# Nanobody design against a tail fiber protein

Target, a tail fiber protein: MKQALLTSYVKATGKRGSRIKVTGGINSAMYPFDSAISVEENHAVAAGHYVYEMNKMRGGDGRVWTITDGGSTPDTNGYAFIITLGTV

Starting nanobody binder, numbered sequentially along the chain: QVQLVESGGGLVQAEGSLRLSCLVSGDASSIILIGWYRQAPGKQREFVARIIVGFGPEYADSVRGRFTISKDNSKKTLYLQMGSLQPEDTAVYYCRLFDGRWYWGQGTQVTVSS

All structures and binding effects described here were predicted computationally, and none was measured.

## 1. Design S29->F/R50->N/V53->R

With S29->F/R50->N/V53->R, computed binding went down relative to the starting design. In the binder's CDR2, R50 had formed a salt bridge with target E41, which neutral asparagine replaced with a hydrogen bond. R53 kept valine's contacts with target I67 and T68, while F29 in CDR1 only grazed target V88. Binder S30 also lost its hydrogen bond to the target's I67 backbone. The missing charge pair was a plausible cause, though not an isolated one.

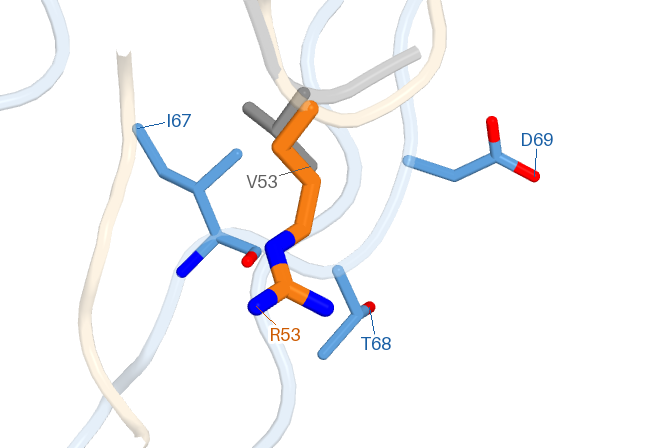
The V53->R edit beside target I67, T68 and D69, with the old side chain in gray, the new one in orange and target residues in blue. Here and below, any dashes link polar atoms that lie close in one sampled model; the discussion ignores those that don't recur across predictions.

## 2. Design L33->F/E58->D

L33->F/E58->D ranked far worse than the starting design, which remained the current lead. Binder L33 in CDR1 had rested against E41 and A44 on a target helix, whereas phenylalanine reached only E41. In CDR2, the shorter D58 no longer held a negative charge near target E40. That should have eased repulsion, so a poor fit of the aromatic ring seemed the likelier explanation.

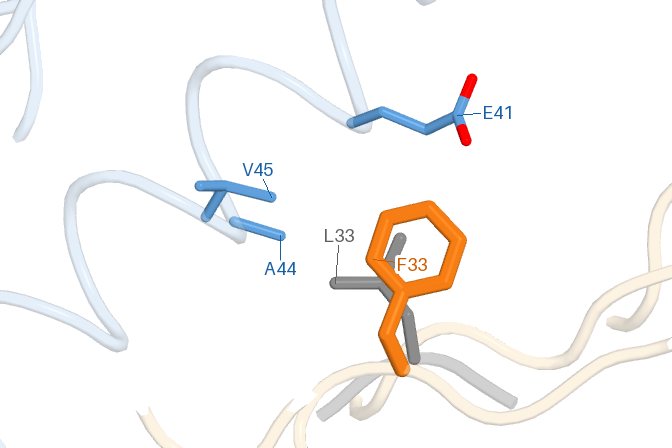
The L33->F edit with target E41, A44 and V45.

## 3. Design G100->I/R101->P

The CDR3 edits G100->I/R101->P were expected to hurt binding and were not kept. Isoleucine made fuller contact with target H49 and Y52 than glycine had. Proline, however, gave up arginine's packing and hydrogen bond with target Y52, and may also have constrained the loop.

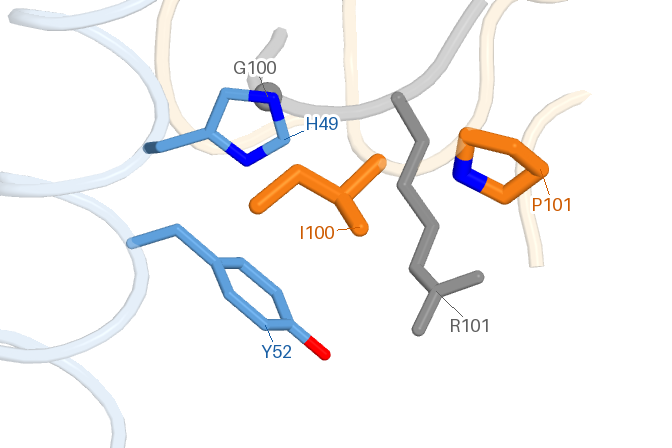
The G100->I/R101->P edits near target H49 and Y52, with the old binder laid onto the new pose.

## 4. Design S30->N/F55->M/G100->Y

Computed binding went up with S30->N/F55->M/G100->Y, and this design became the current lead. Flexible M55 in CDR2 retained phenylalanine's contacts with G71, Y79 and F81 on the target's strands and added G70. Binder Y100 lay against target Y52, which glycine had only brushed, while binder R101 stopped packing there. N30 stayed against target T66, without serine's hydrogen bond in this structure. Binder E58 also no longer sat near target E40. Improved packing may have contributed, but no single edit could be credited.

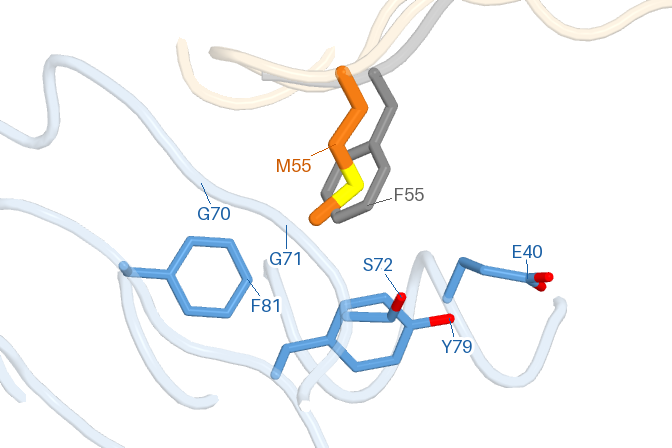
The F55->M edit with target G70, G71, Y79 and F81 among the surrounding residues.

## 5. Design I32->L/L33->R/I52->T

I32->L/L33->R/I52->T ranked far below the current lead. In the lead, binder I32 touched target A44, G48 and I67, binder L33 touched E41, and binder I52 touched E40 and E41. The edited nanobody could not be placed reliably on the target, so its contacts were unknown. Altering this hydrophobic cluster, partly with charged or polar groups, may have removed its footing on the helix.

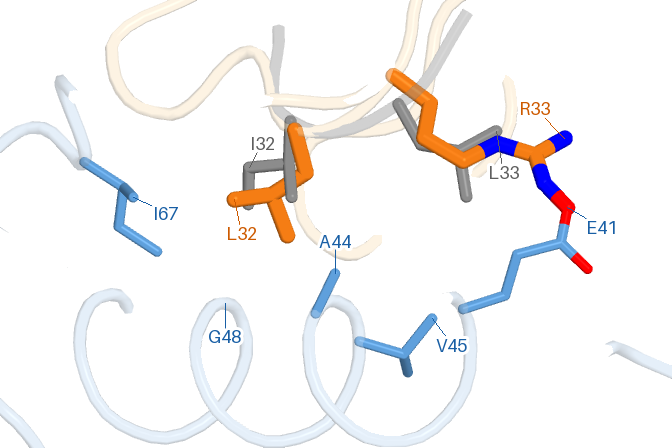
The I32->L/L33->R edits with target E41, A44, V45, G48 and I67.

## 6. Design N30->V/F98->M

Computed binding fell steeply with N30->V/F98->M, and both edits were dropped. Binder F98 in CDR3 had spanned V45 and H49 on the target helix, but methionine held only V45. Binder position 30 moved from target T66 to V51, and binder E58 again lay close to the like charge of target E40. These shifts suggested a wider disturbance that could have begun at either edit.

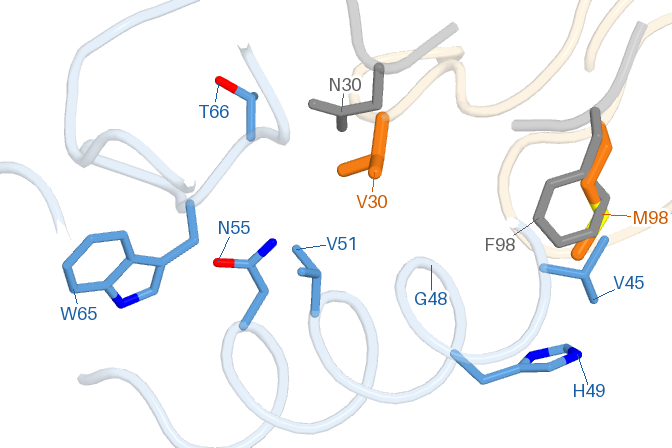
The N30->V/F98->M edits with target residues including V45, H49, V51 and T66.

## 7. Design F98->T

On its own, F98->T ranked far worse than the current lead. Like methionine, threonine kept target V45 and lost H49. Binder Y100 gained packing and a backbone hydrogen bond with H49, and binder W102 reached target I37, but these did not compensate, and binder I52 lost target E41. This single edit implied that the broad ring of F98 was important for covering the helix.

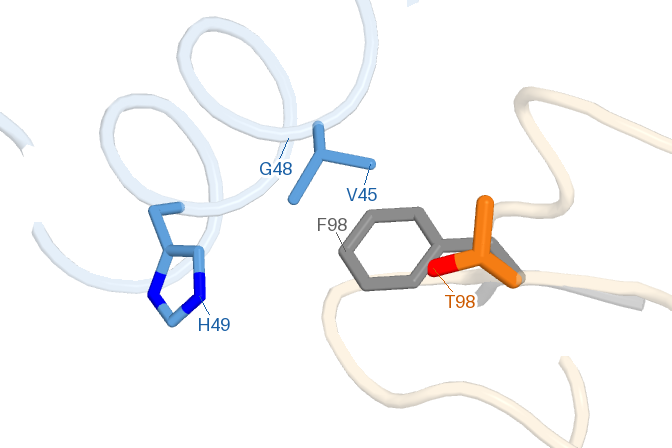
The F98->T edit beside target V45, G48 and H49.

## 8. Design A28->V

A28->V left computed binding essentially unchanged, and the current lead was retained. Neither alanine nor valine at this CDR1 position made lasting contact with the target, so the added bulk apparently had nothing to act on.

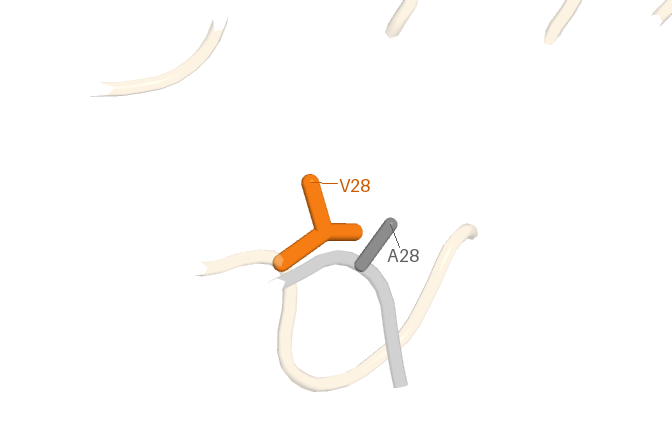
The A28->V edit, with no target residue close enough to be drawn.

## 9. Design A28->V/E58->K

A28->V/E58->K ranked better and became the current lead. Binder V28 again stayed clear of the target and had been neutral alone, which pointed to E58->K as the useful edit. Glutamate had made no persistent contact in the previous lead, whereas lysine lightly touched target E40, as binder M55 now did more fully. A positive charge probably suited this acidic patch, where target E40 and E41 sit side by side.

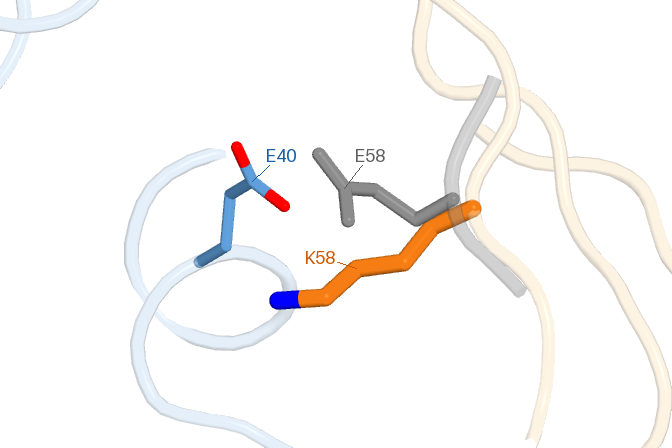
The E58->K edit near target E40.

## 10. Design N30->P

N30->P was expected to hurt binding and was not carried forward. In the current lead, binder N30 lay against target T66 and formed a hydrogen bond to the backbone of target I67. Proline preserved only the T66 contact. Its inability to donate a hydrogen bond probably weakened the link to this strand, although its rigidity may also have strained CDR1.

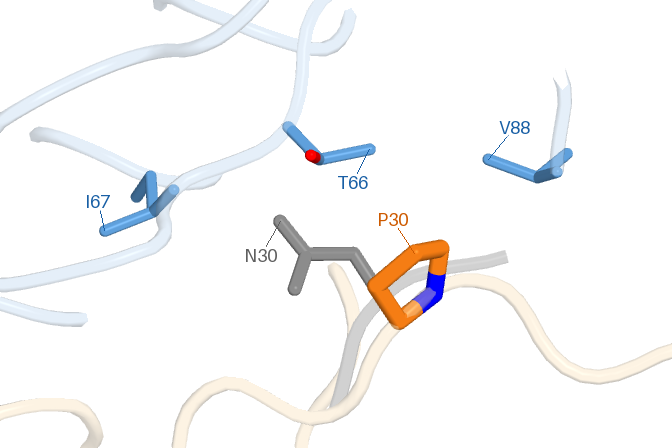
The N30->P edit with target T66, I67 and V88.

## 11. Design N30->W/G54->N/Y100->V

Computed binding went down sharply for N30->W/G54->N/Y100->V. Tryptophan, like proline, touched target T66 without bonding to the I67 backbone, and the smaller V100 still met target Y52. In CDR2, G54 had skimmed target D69 and G70, while N54 formed a hydrogen bond to the T68 backbone. Its binder neighbors shifted, however: V53 traded target T68 for D69, and M55 lost target F81. The new bond may have come at the expense of the loop's fit.

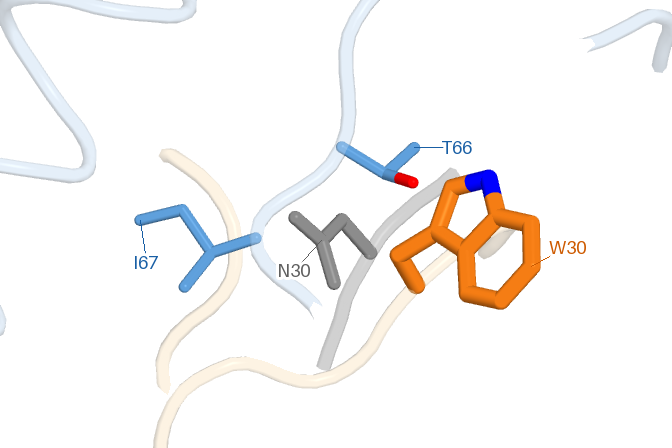
The N30->W edit beside target T66 and I67.

## 12. Design V53->Q/Y100->N

V53->Q/Y100->N ranked worse than the current lead. Binder Q53 formed a hydrogen bond to the target's I67 backbone but gave up valine's contact with T68. Binder N100 kept tyrosine's contact with target Y52 and added a hydrogen bond. Meanwhile, binder N30 lost its bond to I67, binder I32 left that residue, and binder M55 left target G71. The polar edits thus appeared to displace existing interactions rather than supplement them.

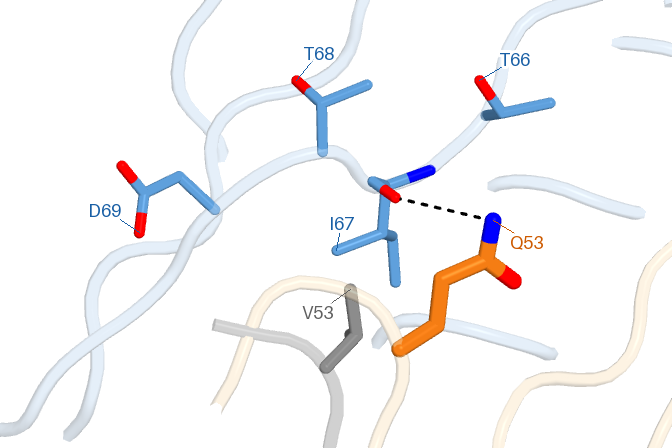
The V53->Q edit along target T66, I67, T68 and D69.

## 13. Design L33->I

With the single edit L33->I, computed binding went up, making this design the current lead. Leucine in the previous lead had touched only target E41, whereas isoleucine also reached A44. Binder I32 lost target G48 and binder M55 lost target E40, evidently at a tolerable cost. Because the two side chains are isomers, the gain probably came from shape, with branching nearer the backbone fitting the helix more closely.

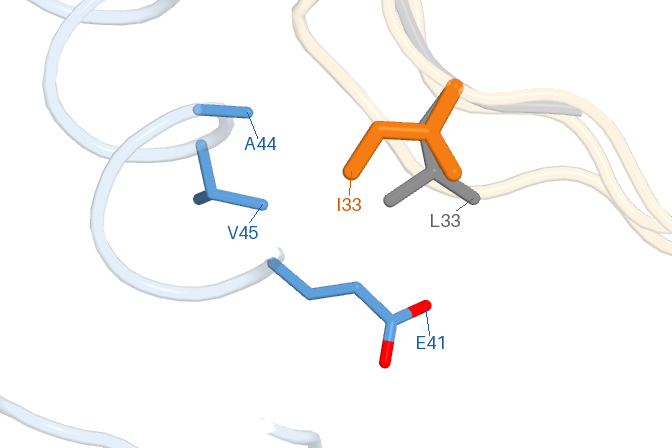
The L33->I edit with target E41, A44 and V45.

## 14. Design N30->F/I52->F

The aromatic edits N30->F/I52->F were expected to hurt binding, and neither was kept. Binder F30 spread over target V64, T66 and V88 but abandoned asparagine's packing and hydrogen bond at I67. Binder F52 added target A44 to isoleucine's contacts with E40 and E41. Binder R50, however, lost the hydrogen bond to target S38 and salt bridge to E40 that it had in the lead, and binder M55 lost target F81. The wider hydrophobic contact seemed not to repay these losses.

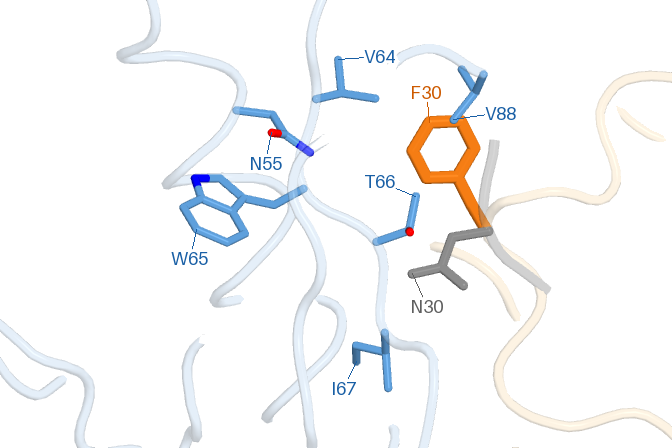
The N30->F edit with target residues including V64, T66, I67 and V88.

## 15. Design I33->V/G54->F/Y100->Q

I33->V/G54->F/Y100->Q ranked far worse, leaving the current lead in place. The shorter V33 kept target E41 but not A44, while Q100 still touched target Y52. Binder F54 pressed against target D69, G70 and F81, where glycine had made little contact. Around it, binder V53 lost target T68, M55 lost G70, and R50 lost its salt bridge to E40. As with N54, a side chain here may have crowded CDR2, although the edits were not separated.

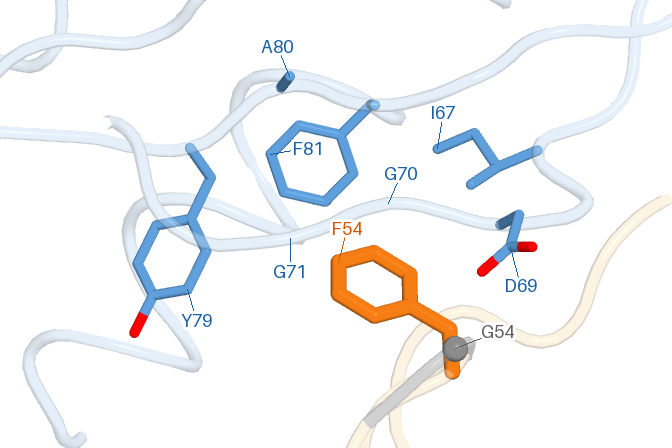
The G54->F edit with target residues including D69, G70 and F81.

## 16. Design I33->N/R50->N

Computed binding dropped with I33->N/R50->N, so the current lead stood. Binder N33 formed a hydrogen bond to target E41 but lost isoleucine's contact with A44. Binder R50 had bridged to both target E40 and E41 and bonded to S38, whereas N50 scarcely reached E41. A neutral amide was probably a poor substitute for arginine's length and charge, consistent with the first design.

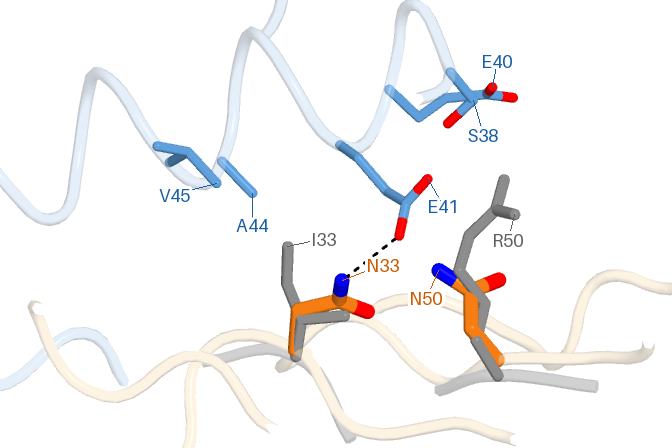
The I33->N/R50->N edits with target S38, E40, E41, A44 and V45.

## 17. Design R50->I/I52->N/W102->V

R50->I/I52->N/W102->V ranked far worse than the current lead and was discarded. The edits replaced the binder's arginine at target S38, E40 and E41, the isoleucine against those glutamates, and the CDR3 tryptophan covering target I37 and V45. No dependable binding arrangement was predicted, so the effect could not be traced to particular contacts.

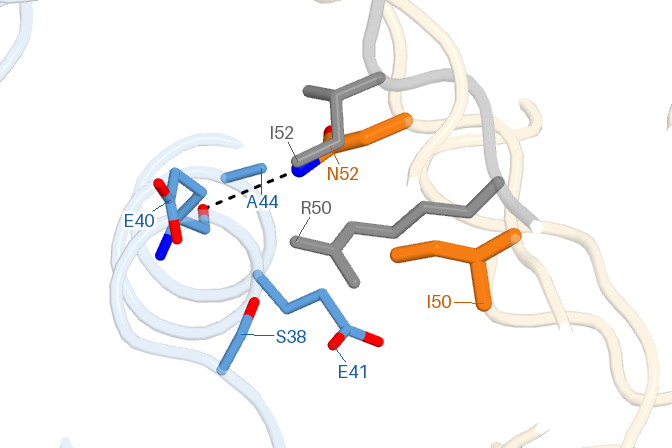
The R50->I/I52->N edits with target S38, E40, E41 and A44.

## The resulting design and the target's preferences

The best design was design 13, which carried A28->V/S30->N/L33->I/F55->M/E58->K/G100->Y. It ranked far better than the starting nanobody, and its interface was predicted with confidence.

Its sequence was: QVQLVESGGGLVQAEGSLRLSCLVSGDVSNIIIIGWYRQAPGKQREFVARIIVGMGPKYADSVRGRFTISKDNSKKTLYLQMGSLQPEDTAVYYCRLFDYRWYWGQGTQVTVSS

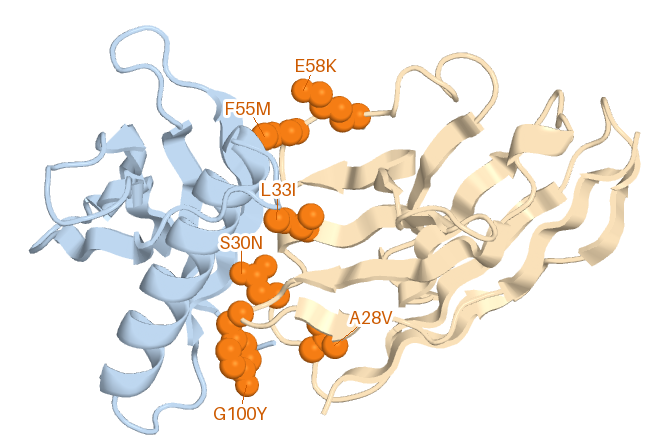
The final complex, with the target in pale blue, the binder in pale orange and side chains that differ from the start as orange spheres.

The predictions favored positive charge opposite the target's acidic patch. In the final structure, binder R50 formed salt bridges with target E40 and E41, and binder K58 formed one with E40. Along the helix, they favored hydrophobic side chains of the right shape: binder I33 against target E41 and A44, and binder F98 across target V45 and H49. Both preferences had support from single edits. Binder I32, I52, Y100 and W102 completed this surface, with Y100 against target Y52, but none was tested alone.

On the target's strands, the predictions favored a small hydrogen-bonding residue at binder position 30, such as asparagine, to engage the I67 backbone. The accompanying CDR2 arrangement had V53 against target I67 and T68, glycine at 54, and M55 over target G70, G71, Y79 and F81.

The predictions argued against shrinking binder F98 or placing proline at 30. Less certainly, since these edits came in combination, they disfavored neutralizing R50, adding a side chain at 54, and putting aromatic, polar or shorter residues at 33. New hydrogen bonds or bulkier groups were generally not favored when they displaced established contacts.